# Tuning a minibinder against an SH2 domain-containing protein

The target is an SH2 domain-containing protein from placental mammals, and the sequence here may cover just one domain.

Target sequence: QDGSLLGQPWYSGNCDRRAVESALLRLQKDGAYTVRHSSGPQGSQPLTLAVLLRGHVFNVPIRRLDGGRHYALGREGKNHEELFSSVAAMIQHYAKHPLPLVDRHSGGRQLTCLLFPTKP

Starting binder, 69 residues: MATRAEAERRYERFIRRLREADPDYPRVKRLAARAMEVVARRPFDSPEDYEELLRILEAAERELRREAR

Structure prediction before any mutation:
């Protein structure tokens, strides 16, 4: 049951990666975000959180765990990583708590809450 | 004497104000980033953390009021 995704103002469905990135870049609001389907093979990473911050779009995998009972944000390998019962719960958490975003080139860390839901 | 609950409540209120105001004010953005750094500390569990966060939020709220005039 994916009823928690339908109707959410931040769920882009099958909108492709480039279309999502273009829409976020046009918006130019730091903390603008959306959830889209991942472009690669399915399995444990069916969804991607896209976030605009300071002119850059970050694409963060959403992992599905325990047969879909839990979700985790970001790459695997963190001890005590936060687990969520749904993508909606994950979004609500990071609407209040800063999400760390790592620049792949510099390794630098930036923080933002998920501020502006977007449905390109 | 600042508590965690008070600091977090004020932080969440400030985040709601940011969302509603959608400010394009550089000072407010810098102060918001500093507040996020404090609240994201691991651990975030001392009175000094709570007081620092509240000071930043108070400054950020003042800047929001100033820019709205």

The target's site combines a largely nonpolar patch (Ala95, Pro98, Leu111, Cys113, Leu115, Phe116) with charged residues, including Lys29 and Asp30 in a loop. The binder, which has its own Lys29, meets it with two helices and their connecting loop.

Each step makes one or more swaps in the template, the best binder so far. All structures and binding effects here are computed predictions, not experimental findings.

## Step 1: D24Q

Is D24Q deleterious to binding of the target?

Prediction: No; it is advantageous. In the binder's loop, Asp24 has no stable partner, whereas Gln24 rests against target Lys29. Removing a negative charge near target Asp30 may also help. Although binder Tyr11 loosens from target Pro98, this becomes the template.

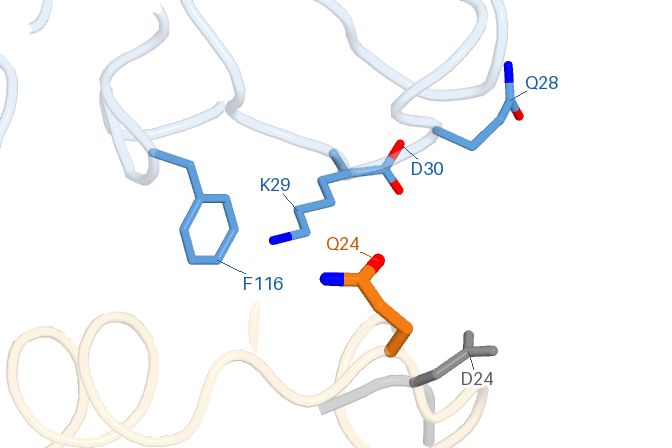
D24Q, with the old side chain gray, the new one orange, and target Gln28, Lys29, Asp30 and Phe116 blue. Throughout, dashed lines are the polar contacts of just the one model drawn; the text goes by what most predictions agree on, which may be fewer bonds.

## Step 2: E12R

How does E12R affect recognition of the target?

Prediction: Recognition suffers. Neither side chain at this helix 1 position holds a target contact, so contacts do not explain the loss. The template keeps Glu12.

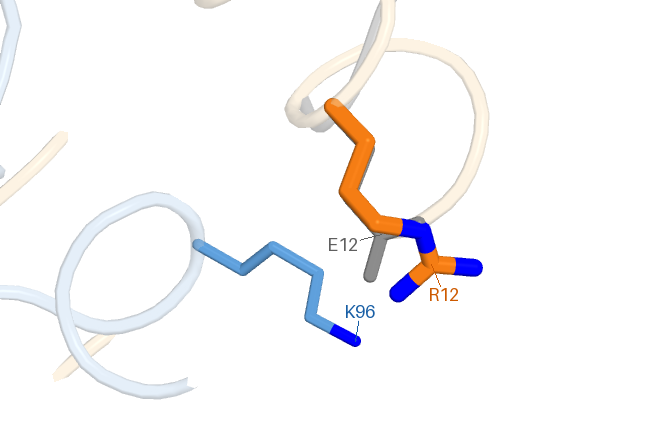
E12R with target Lys96.

## Step 3: K29L

Is K29L neutral as far as binding goes?

Prediction: No, it is highly detrimental. Binder Lys29, in helix 2, forms a salt bridge with target Asp30 that uncharged leucine cannot make. Packing by binder Asp22 and Val39 also lessens, and the swap is dropped.

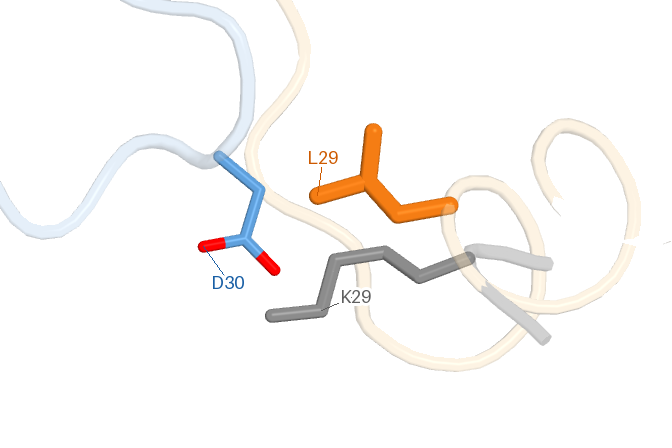
K29L with target Asp30.

## Step 4: I15K and K29Q

Do I15K and K29Q together help or hurt?

Prediction: They hurt badly. Where Ile15 in helix 1 only grazes the target, Lys15 hydrogen-bonds to the backbone of target Ala95 and Lys96. However, binder Arg19 loses its bond to Ala95, and Gln29 meets target Asp30 without a salt bridge. Either swap could be responsible, and neither is kept.

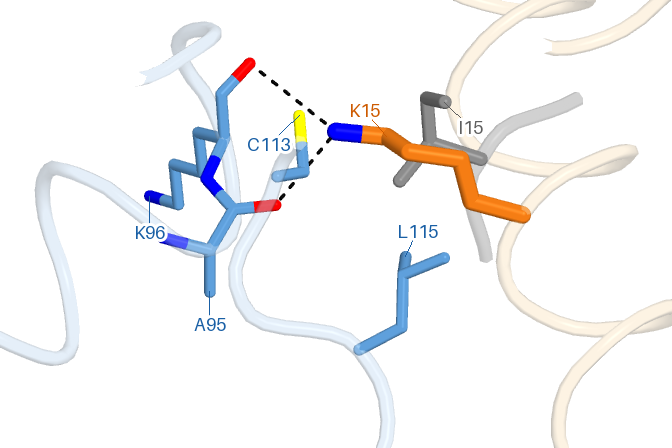
I15K with target Ala95, Lys96, Cys113 and Leu115.

## Step 5: I15L and L18M

Do I15L and L18M disrupt association with the target?

Prediction: Yes, severely. Binder Ile15 and Leu18, both in helix 1, only brush target Leu115 and nearby residues, yet the variant cannot be placed reliably on the target. The template stands.

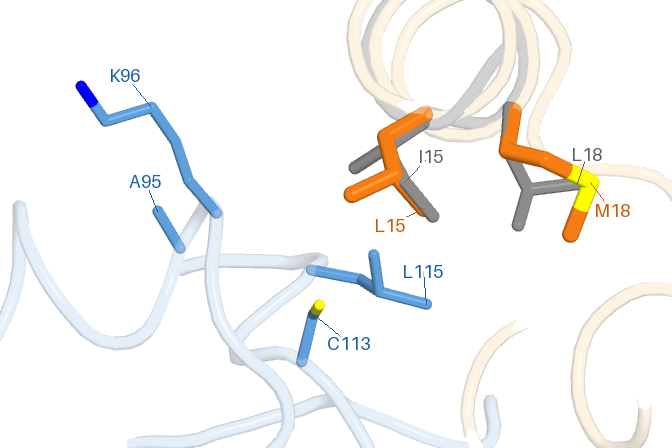
I15L and L18M laid onto the template's pose, with target Ala95, Lys96, Cys113 and Leu115.

## Step 6: I15W

Is I15W deleterious to binding?

Prediction: Yes, strongly. No dependable bound arrangement emerges. Tryptophan may be too bulky for the space beside target Ala95, Cys113 and Leu115, so the binder keeps Ile15.

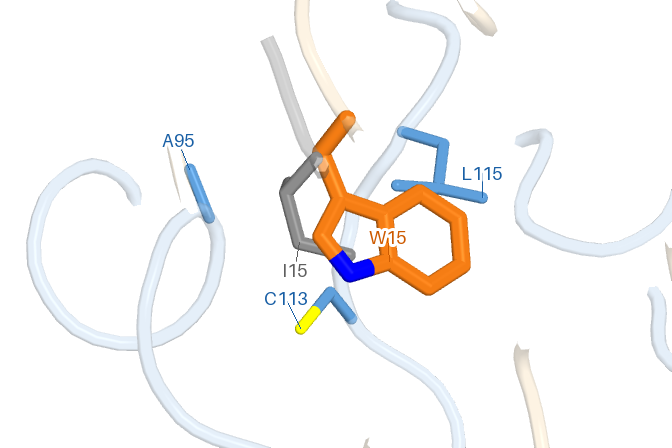
I15W with target Ala95, Cys113 and Leu115.

## Step 7: K29Y

What does K29Y do to recognition?

Prediction: Recognition looks essentially the same. The salt bridge goes, but tyrosine lies against target Asp30 and Leu115, which may compensate in a way leucine does not. The template retains lysine.

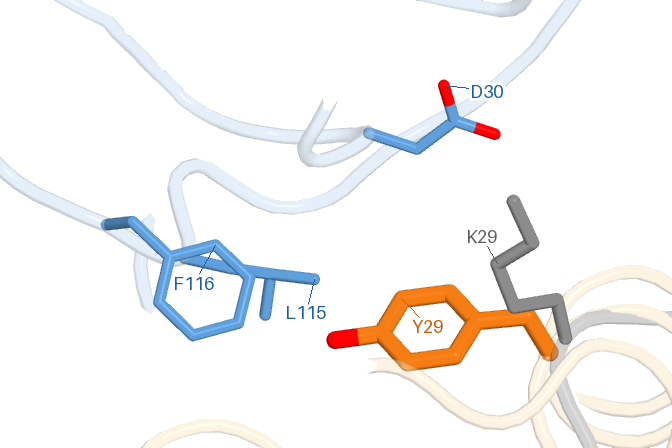
K29Y with target Asp30, Leu115 and Phe116.

## Step 8: K29V and M36V

Is the pair K29V and M36V neutral?

Prediction: No, it is very detrimental. In the template, Lys29 pairs with target Asp30, while Met36 covers target Pro98, Thr112 and Cys113. The variant has no trustworthy placement and is discarded. Valine's short reach and poor fit to helices could matter at either helix 2 position.

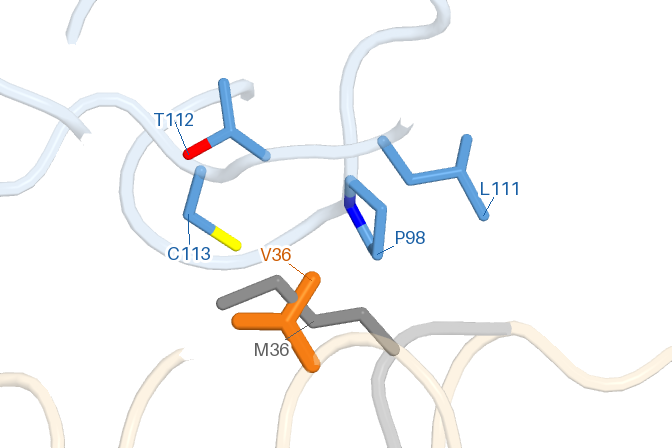
M36V with target Pro98, Leu111, Thr112 and Cys113.

## Step 9: L18I and E37A

Do L18I and E37A help or hurt?

Prediction: They hurt. Ile18, like leucine, skims target Leu115 and Phe116, while Ala37 in helix 2 gives up most of glutamate's contact with target Leu111. Binder Gln24 and Lys29 also lose their partners. The swaps' effects cannot be separated, and both are dropped.

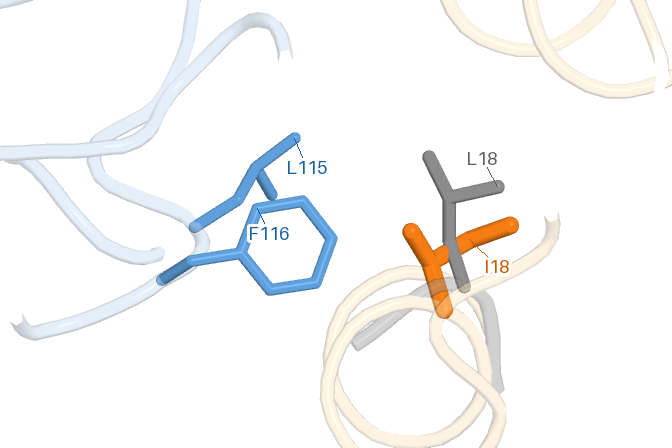
L18I with target Leu115 and Phe116.

## Step 10: Y11F

Does Y11F disrupt association?

Prediction: No, association is promoted. Tyr11 in helix 1 scarcely reaches target Pro98 and Cys113, whereas Phe11 settles onto both. Losing the hydroxyl probably suits this nonpolar surface. Binder Ile15 and Arg19 also gain packing, on target Leu115 and Ala95 respectively. Phe11 joins the template.

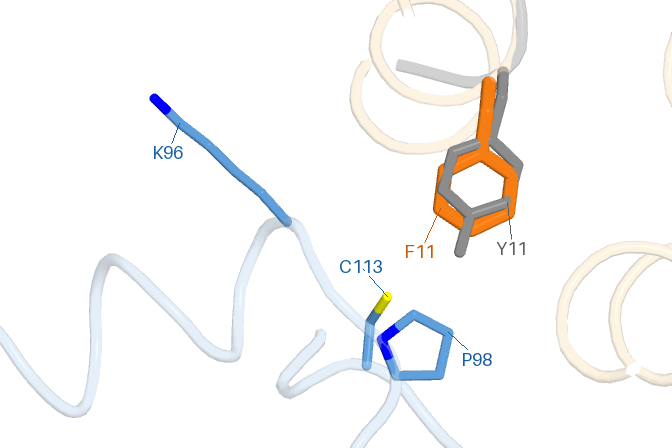
Y11F with target Lys96, Pro98 and Cys113.

## Step 11: L18M

Is L18M deleterious to binding?

Prediction: No, it is about neutral. Leucine's packing against target Leu115 gives way to light contact with Leu115 and Phe116, and the template keeps Leu18. This casts suspicion on I15L in step 5, though the template has since changed.

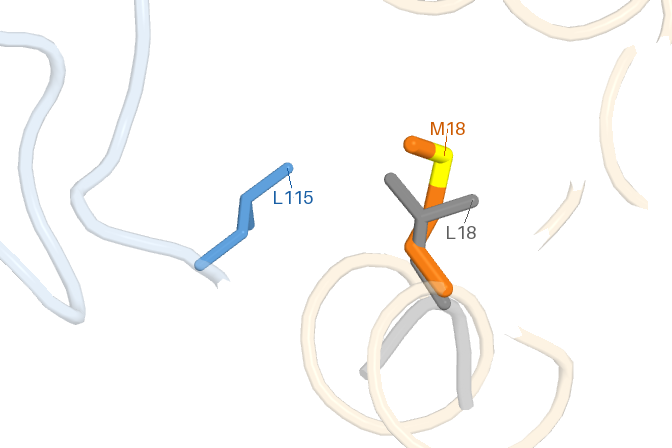
L18M with target Leu115.

## Step 12: R19M and Q24K

How do R19M and Q24K affect recognition?

Prediction: Recognition suffers. Arg19 in helix 1 hydrogen-bonds to the backbone of target Ala95 and Leu114; methionine offers only packing, against target Leu115 and Phe116. Lys24 loses glutamine's contact with target Lys29, perhaps through charge repulsion. Either loss could matter, and the template stands.

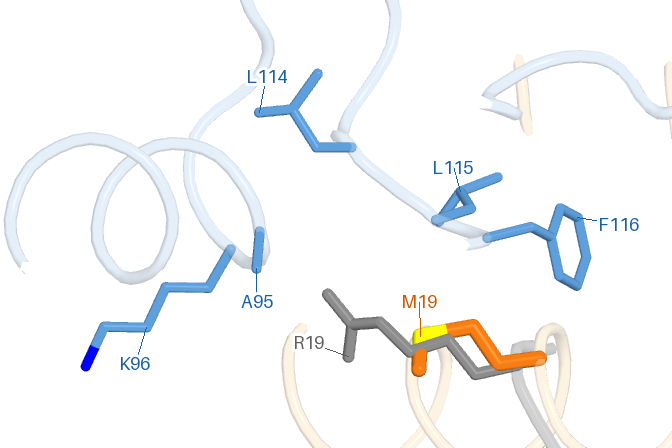
R19M with target Ala95, Lys96, Leu114, Leu115 and Phe116.

## Step 13: L18A and K29V

Is combining L18A with K29V neutral?

Prediction: No, it is markedly detrimental. Ala18 no longer reaches target Leu115, and Val29 cannot form the salt bridge to target Asp30. Binder Arg19 also loses its hold on target Ala95. A new contact between binder Glu12 and target Lys96 evidently cannot compensate, and neither swap stays.

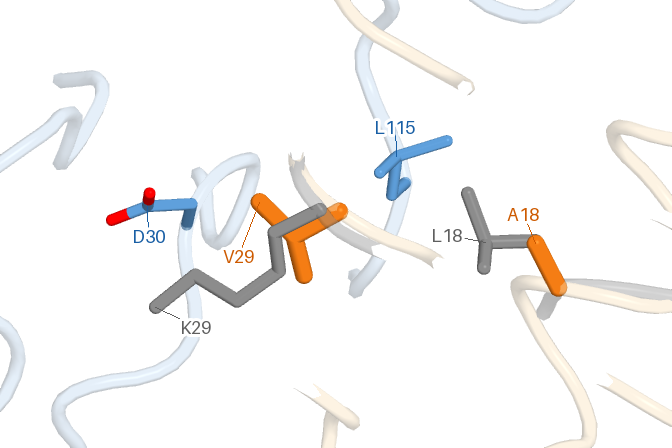
L18A and K29V with target Asp30 and Leu115.

## Step 14: R19Y

Does R19Y help or hurt?

Prediction: It hurts greatly. Tyrosine leans on target Asp30, Leu115 and Phe116 but makes none of arginine's backbone hydrogen bonds. Packing seems a poor substitute for them, and Arg19 stays.

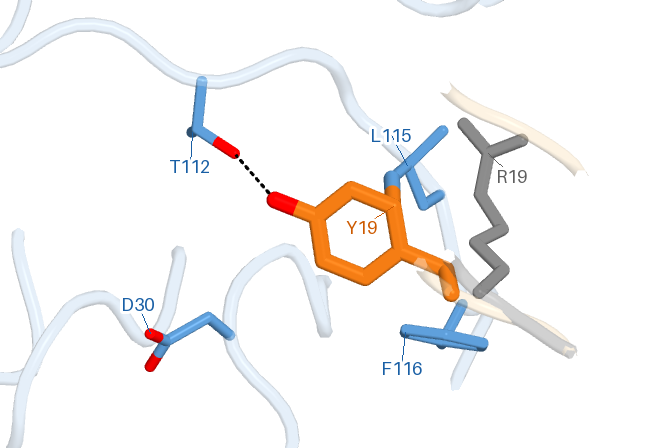
R19Y, the old binder laid onto the new pose, with target Asp30, Thr112, Leu115 and Phe116.

## Step 15: F11P

Does F11P disrupt association?

Prediction: Yes, severely. The ring covering target Pro98 and Cys113 is gone, and the binder's placement becomes uncertain. Proline, lacking a backbone NH, may also distort helix 1. Phe11 remains.

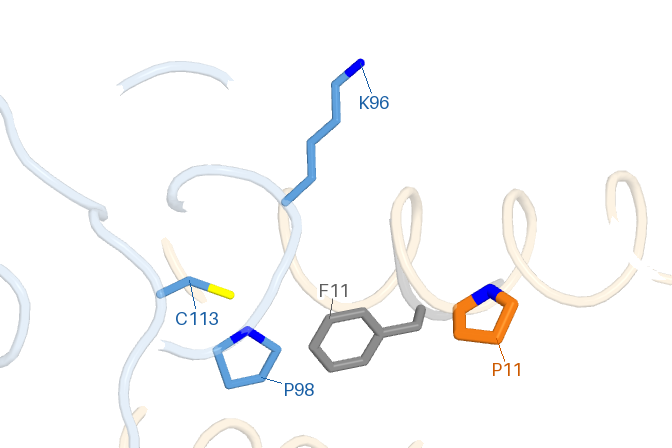
F11P laid onto the template's pose, with target Lys96, Pro98 and Cys113.

## Step 16: M36R

Is M36R deleterious to binding?

Prediction: Yes, highly. Met36 lies across target Pro98, Leu111, Thr112 and Cys113, while arginine yields no convincing complex. Burying a charge on this mostly nonpolar patch is probably costly, and methionine stays.

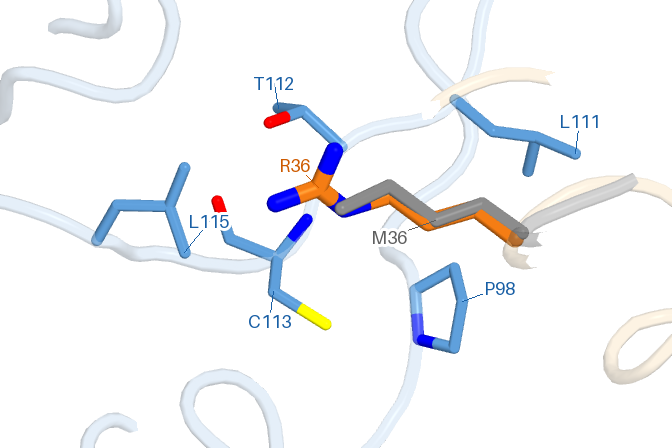
M36R laid onto the template's pose, with target Pro98, Leu111, Thr112, Cys113 and Leu115.

## Step 17: E12R and D22G

What do E12R and D22G do to recognition?

Prediction: Recognition improves. Arg12 finds no lasting partner, and Gly22 in the loop gives up aspartate's salt bridge to target Lys29 and packing on Phe116. Binder Gln24, however, gains contact with target Asp30, perhaps because glycine lets the loop adjust. Step 2 points toward D22G as the helpful swap, but it is never tested alone. Both are kept.

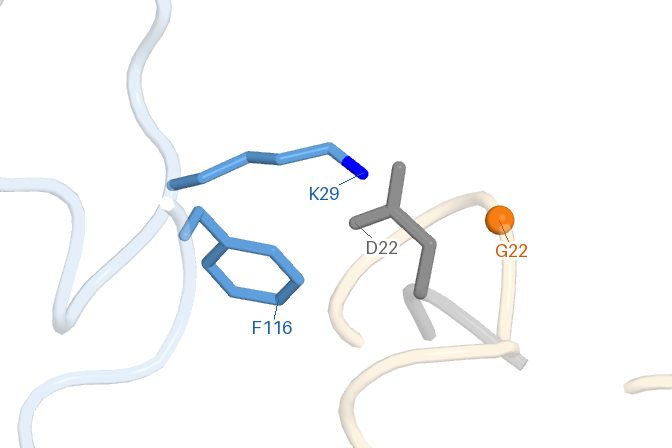
D22G with target Lys29 and Phe116.

## The design with Y11F, E12R, D22G and D24Q

The best design overall comes from step 17 and is predicted to bind far better than the starting binder, with a confidently modelled interface.

Final sequence: MATRAEAERRFRRFIRRLREAGPQYPRVKRLAARAMEVVARRPFDSPEDYEELLRILEAAERELRREAR

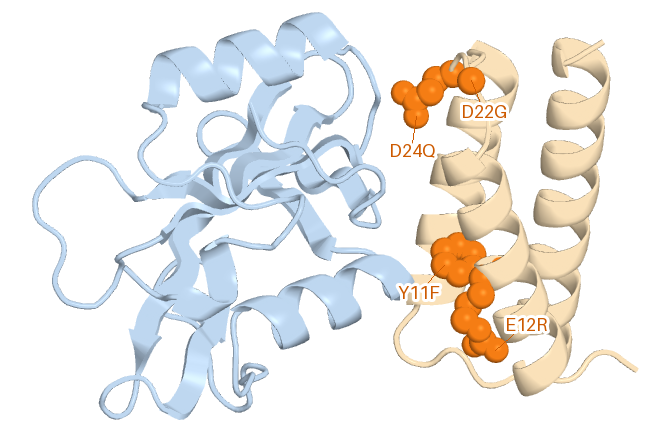
The final complex, with the target pale blue, the binder pale orange and side chains that differ from the start as orange spheres.

## What this target wants

The predictions favor nonpolar Phe11 and Met36 on the binder against target Pro98 and Cys113, with Ile15 against target Leu115. Binder Val39 and Ala40 extend this packing, and Glu37 pairs with target Arg109. Binder position 18 accepts leucine or methionine.

For polar contacts, they favor binder Arg19 bonding to the target's backbone, Gln24 against target Lys29 and Asp30, and binder Lys29 pairing with Asp30, although tyrosine does about as well there. Gly22 is favored in combination with Arg12.

They argue against proline at binder position 11, tryptophan at 15, tyrosine at 19, leucine at 29 and arginine at 36, and more broadly against trading Arg19's backbone hydrogen bonds for other contacts.